# An antibody against a Microvirga cold-shock protein

How does an antibody hold on to a small protein whose surface mixes short hydrophobic side chains with polar and charged ones? Nonpolar patches reward close packing, but every polar group buried beside them gives up water and needs a new partner. That was the problem posed by the strands and loops of our target, a cold-shock protein from Microvirga.

The target sequence was: MTQKFQVGQTVLPAHSRGANPGTYVIVQVLPETSHERQYRIKSLSSASEGVVGETQIKARETEPSLR

The starting antibody Fv was: VH: EVQLVQSGAEVKKPGSSVKVSCKASGGSFRSYGYSWVRQAPGQGLEWMGAIIPIADLINYAQKFQGRVTITADESTSTAYMELSSLRSEDTAVYYCARRQLDTMFLEYWGQGTLVTVSS VL: NFMLTQPHSVSESPGKTVTISCTRSSGSIGGYYVQWYQQRPGSAPTTVIYEDSKRPSGVPDRFSGSIDSSSNSASLTISGLKTEDEADYYCQSFGSNGTVRVFGGGTKLTVL

Modelled complex:
Amino acid sequence: MTQKFQVGQTVLPAHSRGANPGTYVIVQVLPETSHERQYRIKSLSSASEGVVGETQIKARETEPSLR
Amino acid sequence: EVQLVQSGAEVKKPGSSVKVSCKASGGSFRSYGYSWVRQAPGQGLEWMGAIIPIADLINYAQKFQGRVTITADESTSTAYMELSSLRSEDTAVYYCARRQLDTMFLEYWGQGTLVTVSS
Amino acid sequence: NFMLTQPHSVSESPGKTVTISCTRSSGSIGGYYVQWYQQRPGSAPTTVIYEDSKRPSGVPDRFSGSIDSSSNSASLTISGLKTEDEADYYCQSFGSNGTVRVFGGGTKLTVL
Repeated sequence: MTQKFQVGQTVLPAHSRGANPGTYVIVQVLPETSHERQYRIKSLSSASEGVVGETQIKARETEPSLR
Repeated sequence: EVQLVQSGAEVKKPGSSVKVSCKASGGSFRSYGYSWVRQAPGQGLEWMGAIIPIADLINYAQKFQGRVTITADESTSTAYMELSSLRSEDTAVYYCARRQLDTMFLEYWGQGTLVTVSS
Repeated sequence: NFMLTQPHSVSESPGKTVTISCTRSSGSIGGYYVQWYQQRPGSAPTTVIYEDSKRPSGVPDRFSGSIDSSSNSASLTISGLKTEDEADYYCQSFGSNGTVRVFGGGTKLTVL
């Protein structure tokens, strides 16, 4: 269930409808205080910060991995 | 082509400071993460800290908090690591390493810089 | 903070399979990515496994990584051992509350 994101990793909103979802960077991995891990993230465009749960974000797509 | 070219070896006295440079080529300098990792003779790897210029984000390992300063100069595409209050146990090879922000692995490494601290 | 413990050395014959363990002292191994680095003498490290089990381009598929939650450990497995695999191997993981990267103590692989 827990999906792992690390400090310094770029992420996107998981459920964005917009054509250009913002890009964020993980600033901090917060202690788990519920059944979902939380992260402090920073917008690369506005520098604003916020706290999100793991299900609210996704990794950027990278080159296809070898299987 | 990606290269990380570090400054040359240094010999330092205890109590002094050292500043190691890491000049990067290939890609947009500010859009990557730059980590500093050291390795004492015959010992393992030790992460010291990192900078992500586009995010204005700098992180230090707790062990080095207060003694290490990591900076970047975008105009010269160069990352820097400065370690102060040097002691003999700071003798090590110091590496810079670059990663893409979409992945967490340190993809490209500099050649290493030997810093020797002796009286 | 946490530590990653690796065996100091392992050895095996060419063509065989070796597994190098990496045990996390606190926090769940499965809660943070594990990376594996290879370092040959006199050279900078290179990555052979990232995000637990992924291989960078150019790394042969005889290198594999896995996670065992029950032992709180990660493993690097190298099958079809070749003499060029002789190197030091380091696991690396991440932490919470500002702990970014921690390396294991390293394992010297000898191919006899």

All structures and binding outcomes here were predicted by computer, and none was measured. Antibody residues carry the label VH or VL, and numbering runs sequentially along each chain. At each step, a script made substitutions in the best design so far, which we will call the reference.

In the starting model, CDR-H3 lay against target G8, Q9 and T10, while CDR-H2 reached target G8, V27 and K42. The VL loops touched target K4, Q6, V7, V29, P31 and R37.

## CDR-H3 and the surrounding loops

Step 1 combined VH L57V, VL Y32H and VL D52S, and predicted affinity fell sharply. In the reference, VH L57 rested on target V27, VL Y32 lay against target Q6 and R37, and VL D52 formed a salt bridge with target K4. The variant could not be placed reliably, so its contacts were unknown. Smaller side chains and a missing charge plausibly cost both packing and attraction, but no single substitution could be blamed.

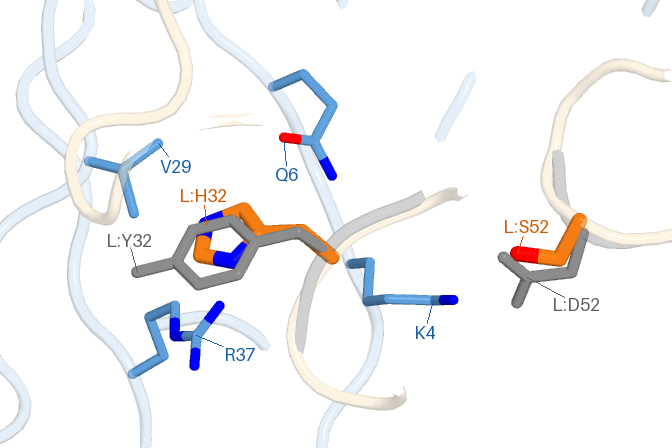
VL Y32H and D52S are laid onto the earlier pose near target K4, Q6 and R37, with old side chains in gray, new ones in orange and target residues in blue. In every panel, a dashed line is a polar contact in that particular model; some don't hold up in repeat predictions, and the text doesn't count them.

Step 2, VH F105Y, left predicted affinity essentially unchanged. Neither ring made a consistent contact with the target, so the added hydroxyl presumably had little to engage. Elsewhere VL T99 settled against target V7, without evident benefit. The substitution was not kept.

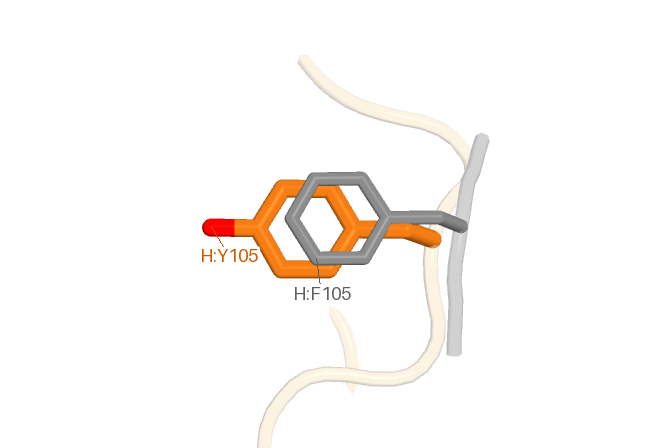
VH F105Y is shown, with no target residue close enough to be drawn.

Step 3 brought together VH L101I, VL Y32W and VL R55I, and was predicted to weaken binding greatly. VH L101 had packed against target T10 and hydrogen-bonded to it through the backbone. VL Y32 had covered target Q6 and R37, whereas VL R55 only grazed target L66. No dependable pose emerged. Isoleucine branches next to the backbone and might have disturbed those hydrogen bonds, or tryptophan might have been too bulky.

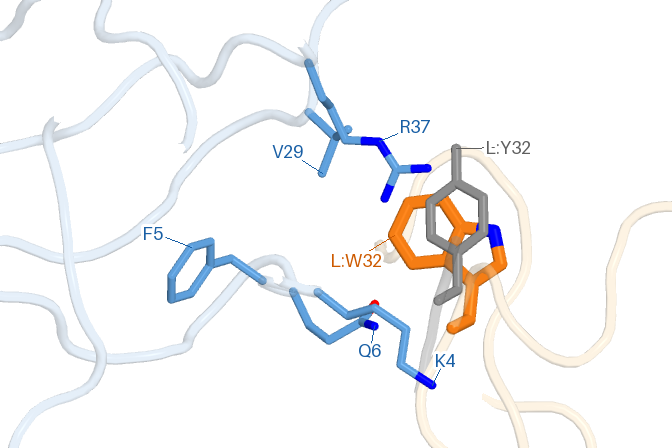
VL Y32W is shown near target K4, Q6 and R37.

In step 4, VH R99E, VH D102R and VL Y50R made predicted affinity decrease steeply. VH R99 had hydrogen-bonded to the backbone of target G8, and VH D102 had bonded to target T10 while lying against target R60. The framework residue VL Y50 had no stable partner. The new arrangement was uncertain, but both charge reversals were suspect: glutamate cannot donate hydrogen bonds as arginine does, and an arginine beside target R60 would invite repulsion.

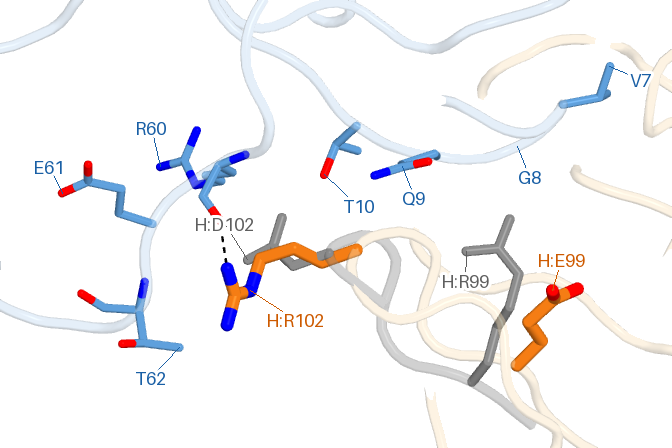
VH R99E and D102R are shown with target G8, T10 and R60.

Step 5, with VH L101T, VL G31Q and VL Y50N, was expected to hurt binding badly. Besides the pairing of VH L101 with target T10, it put at risk a hydrogen bond from the VL G31 backbone to target R37. Threonine offers less nonpolar surface than leucine, and glutamine allows fewer backbone shapes than glycine. Without a trustworthy pose, these remained guesses.

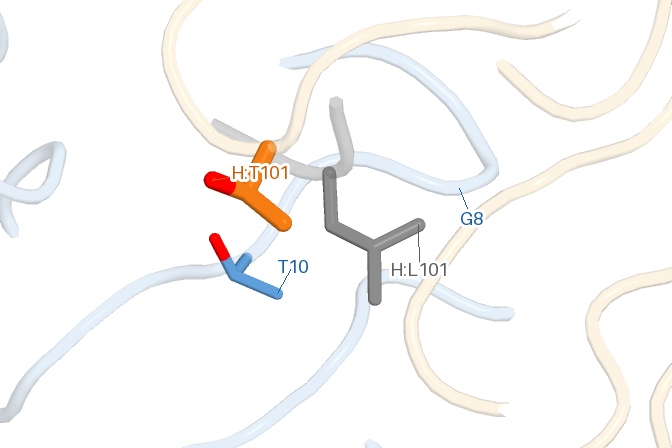
VH L101T is laid onto the earlier pose beside target G8 and T10.

Step 6 made VH D102W alone, and predicted affinity fell. A small acid that bonded to target T10, next to the positive target R60, became a large neutral ring system. Its position could not be established, so either lost polar complementarity or added bulk might have been responsible. The starting design was still the reference.

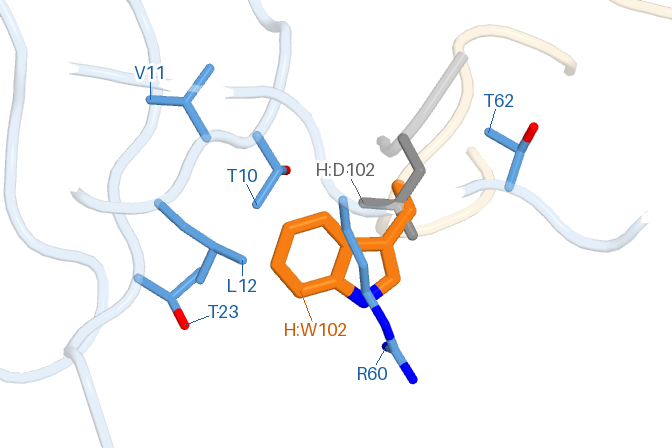
VH D102W is shown among target T10, L12, R60 and T62.

## Around target V7

Step 7 introduced VL V100E in CDR-L3, and predicted affinity rose sharply. The valine had packed against target V7, yet the glutamate found no lasting partner on the target. Instead, the pose shifted. VL G98 formed a backbone-to-backbone hydrogen bond with target V7, VL T99 packed against that same residue, and VH D102 reached target T62.

The benefit therefore seemed indirect. Glutamate prefers water, and it may have let the loop settle differently so that its neighbours could engage. This variant became the reference.

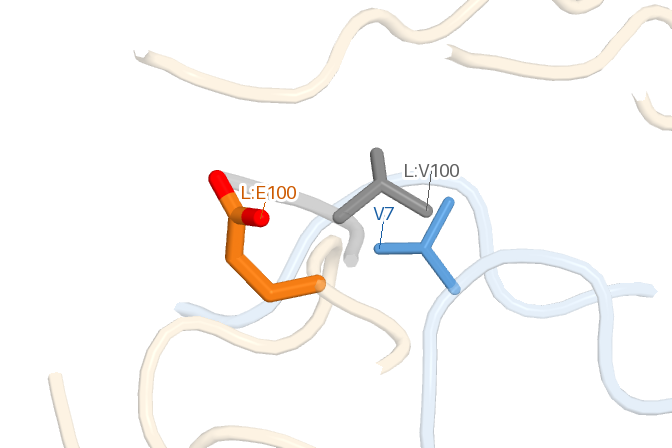
VL V100E is shown with target V7.

Step 8, VH N59F in CDR-H2, was predicted to weaken binding. The asparagine had only brushed target V7, and phenylalanine packed against it, but VH D102 lost its contact with target T62. The ring may have gained its local fit by nudging the rest of the interface. It was not kept.

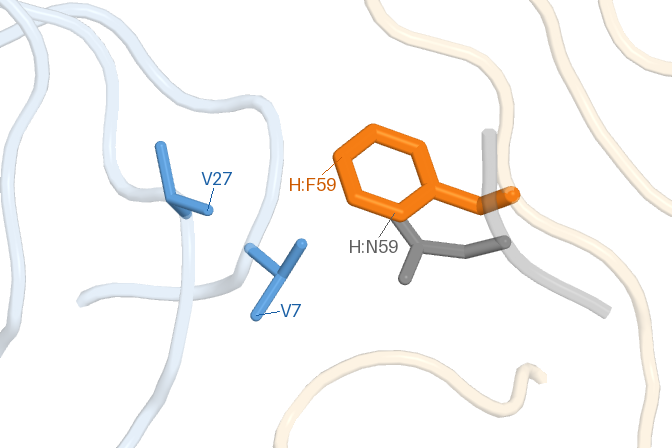
VH N59F is shown with target V7 and V27.

## The target's C-terminal segment and CDR-L3

With VH Q100E, VH T103I and VL N97S in step 9, predicted affinity increased. VH T103 had scarcely reached target T62, whereas isoleucine packed against target T62 and P64. Nearby, VL S57 gained a backbone-to-backbone hydrogen bond with target P64 and rested on target S65. VH position 100 had no consistent target contact before or after, and VL position 97 stayed marginal, now skimming target V7 as well as V29.

A larger nonpolar side chain against a proline ring was an appealing explanation, although no variant isolated it. All three substitutions were carried into the new reference.

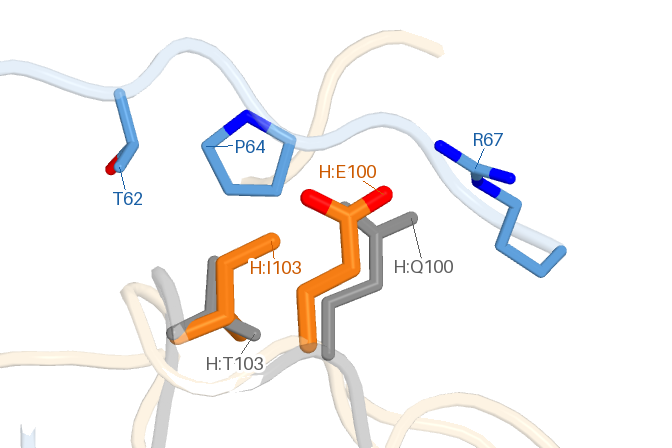
VH T103I and Q100E are shown with target T62, P64 and R67.

Step 10 combined VL G30K, F94Y and S97G, and predicted affinity decreased greatly. Little changed locally: VL position 30 still had no firm contact, the ring at VL position 94 still lay on target Q6, and VL position 97 remained peripheral. The losses came in CDR-H3, where VH R99 gave up its hydrogen bond to target G8, VH D102 its backbone bond to target T10, and VH I103 its packing on target P64. Removing one glycine and adding another might have reshaped the VL loops, but the local contacts did not explain the result.

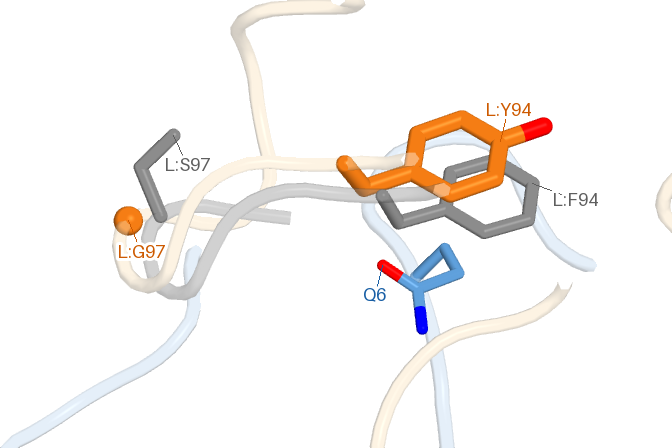
VL S97G and F94Y are shown with target Q6.

## CDR-H2, CDR-H3 and the target's strands

Step 11, VH N59Q, made no appreciable difference to predicted affinity. The longer amide touched target V7 as lightly as the shorter one had. A salt bridge appeared between VH D56 and target K42, but such pairs can return little more than the cost of shedding water, as may have happened here. The reference stayed as it was.

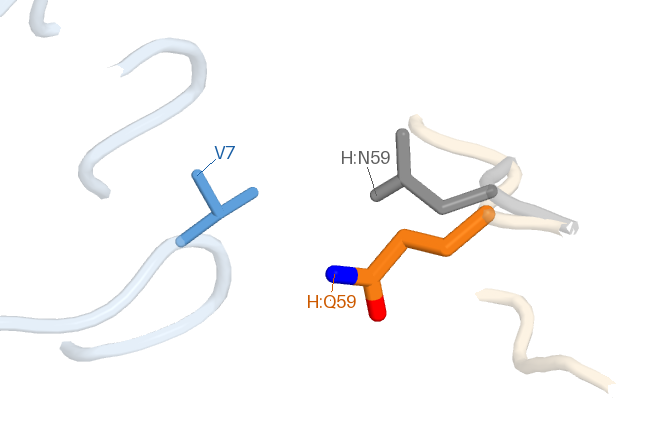
VH N59Q is shown beside target V7.

Step 12 joined VH N59D, VH R99Q and VL P56I, a combination expected to hurt binding severely. VH N59 had been at the fringe of target V7, VH R99 had bonded to the target G8 backbone, and VL P56 had rested on target S65. The variant had no convincing placement. Glutamine might have been too short to replace arginine, and losing proline might have loosened CDR-L2, but neither effect could be separated from that of the new acid.

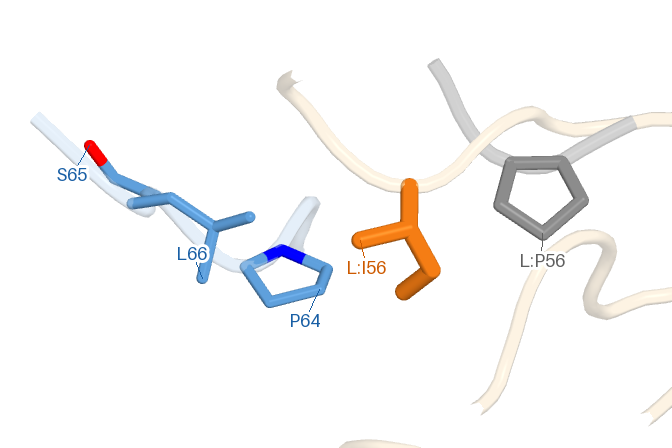
VL P56I is shown with target P64, S65 and L66.

After VH I52Y, D102I and I103T in step 13, predicted affinity fell far below that of the reference. VH I52 had packed against target G8, and VH I103 against target T62 and P64. By now VH D102 had both hydrogen bonds to target T10 and a salt bridge with target R60. Although the new pose was unresolved, an isoleucine side chain could supply neither kind of interaction, which fitted the earlier result with tryptophan. Crowding by tyrosine and reduced packing by threonine might have added to the loss.

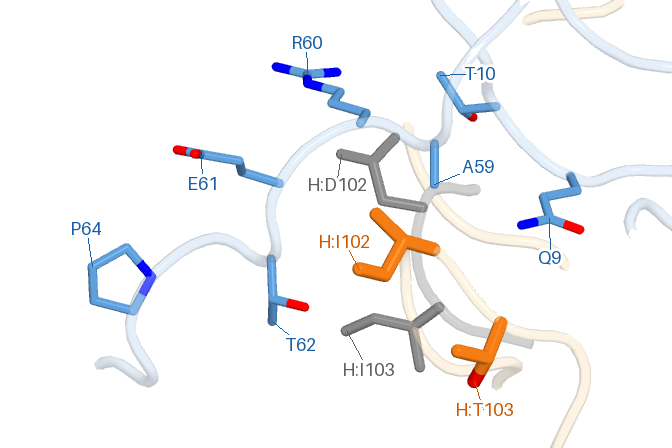
VH D102I and I103T are shown with target T10, R60, T62 and P64.

Step 14 made VH A55Y, VH M104H and VL S96Y, and was predicted to weaken binding substantially. VH A55 had fitted against target V25, with its backbone bonded to target K42. VH M104 had lain across target Q6 and Q9, while VL S96 just reached target Q3 and V29. With no reliable structure to inspect, we could only suspect that the tyrosines needed too much room, or that histidine could not mould itself to the surface as methionine had.

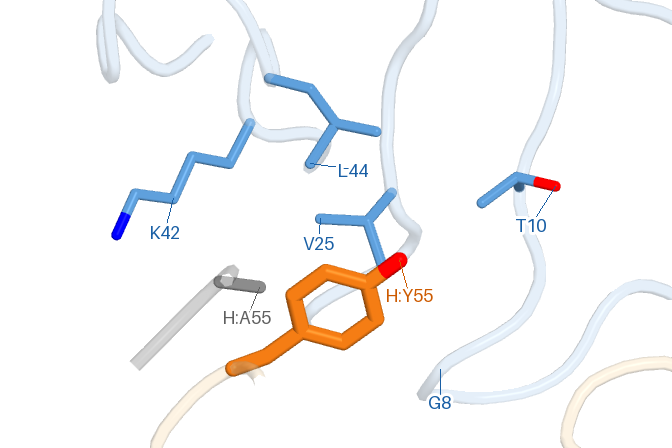
VH A55Y is shown with target V25, K42 and L44.

In step 15, VH L57I, L101G and I103V brought a large decrease in predicted affinity. VH position 57 moved its packing from target V27 to V25. Glycine at VH position 101 kept the backbone-to-backbone bond with target T10 but lost the packing and the other hydrogen bond, and VH V103 no longer held target T62 or P64. Between them, VH D102 gained a backbone bond to target Q9 but lost its side-chain bond to target T10 and its salt bridge with target R60. The larger flanking side chains may have helped to position that aspartate.

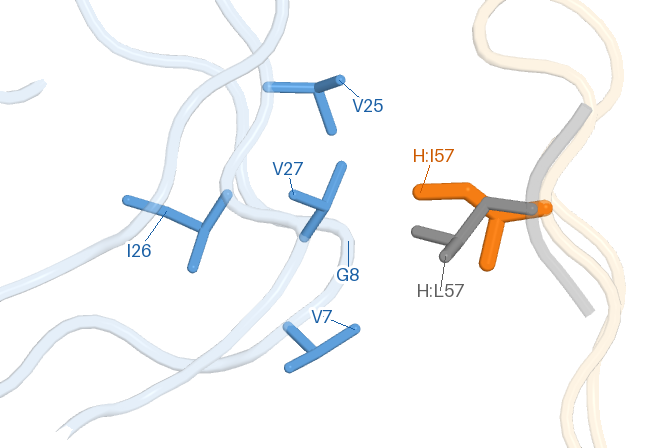
VH L57I is shown with target V25, I26 and V27.

## The whole interface

The best design was the reference from step 9, carrying VH Q100E, VH T103I, VL N97S and VL V100E. Its predicted affinity was far higher than at the start, and its interface was modelled with moderate confidence.

Its sequence was: VH: EVQLVQSGAEVKKPGSSVKVSCKASGGSFRSYGYSWVRQAPGQGLEWMGAIIPIADLINYAQKFQGRVTITADESTSTAYMELSSLRSEDTAVYYCARRELDIMFLEYWGQGTLVTVSS VL: NFMLTQPHSVSESPGKTVTISCTRSSGSIGGYYVQWYQQRPGSAPTTVIYEDSKRPSGVPDRFSGSIDSSSNSASLTISGLKTEDEADYYCQSFGSSGTERVFGGGTKLTVL

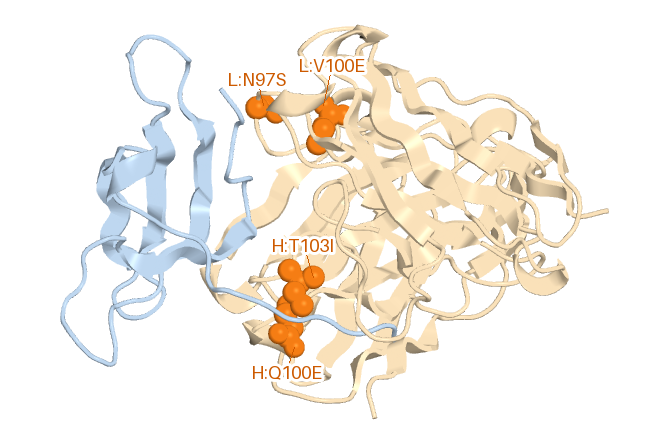
The final complex is shown with the target in pale blue, the binder in pale orange and the side chains that differ from the start as orange spheres.

So what did this target want? The predictions favored a CDR-H3 backbone paired with target T10, with leucine at VH 101 for packing, aspartate at VH 102 for target T10 and R60, and arginine at VH 99 for the target G8 backbone. Of these, only the aspartate was tested alone. Around them lay nonpolar side chains: VH I103 on target T62 and P64, VH M104 on target Q6 and Q9, and VH I52, A55 and L57 on target G8, V25 and V27.

In VL, the predictions favored glutamate over valine at position 100, with VL G98 and T99 engaging target V7, an aromatic VL F94 on target Q6, and the VL S57 backbone paired with target P64 and L66. They disfavored tryptophan at VH 102, phenylalanine at VH 59, and every combination that replaced VH R99, L101 or D102. Above all, they favored keeping the CDR-H3 contacts intact, even when the substitution lay in another loop.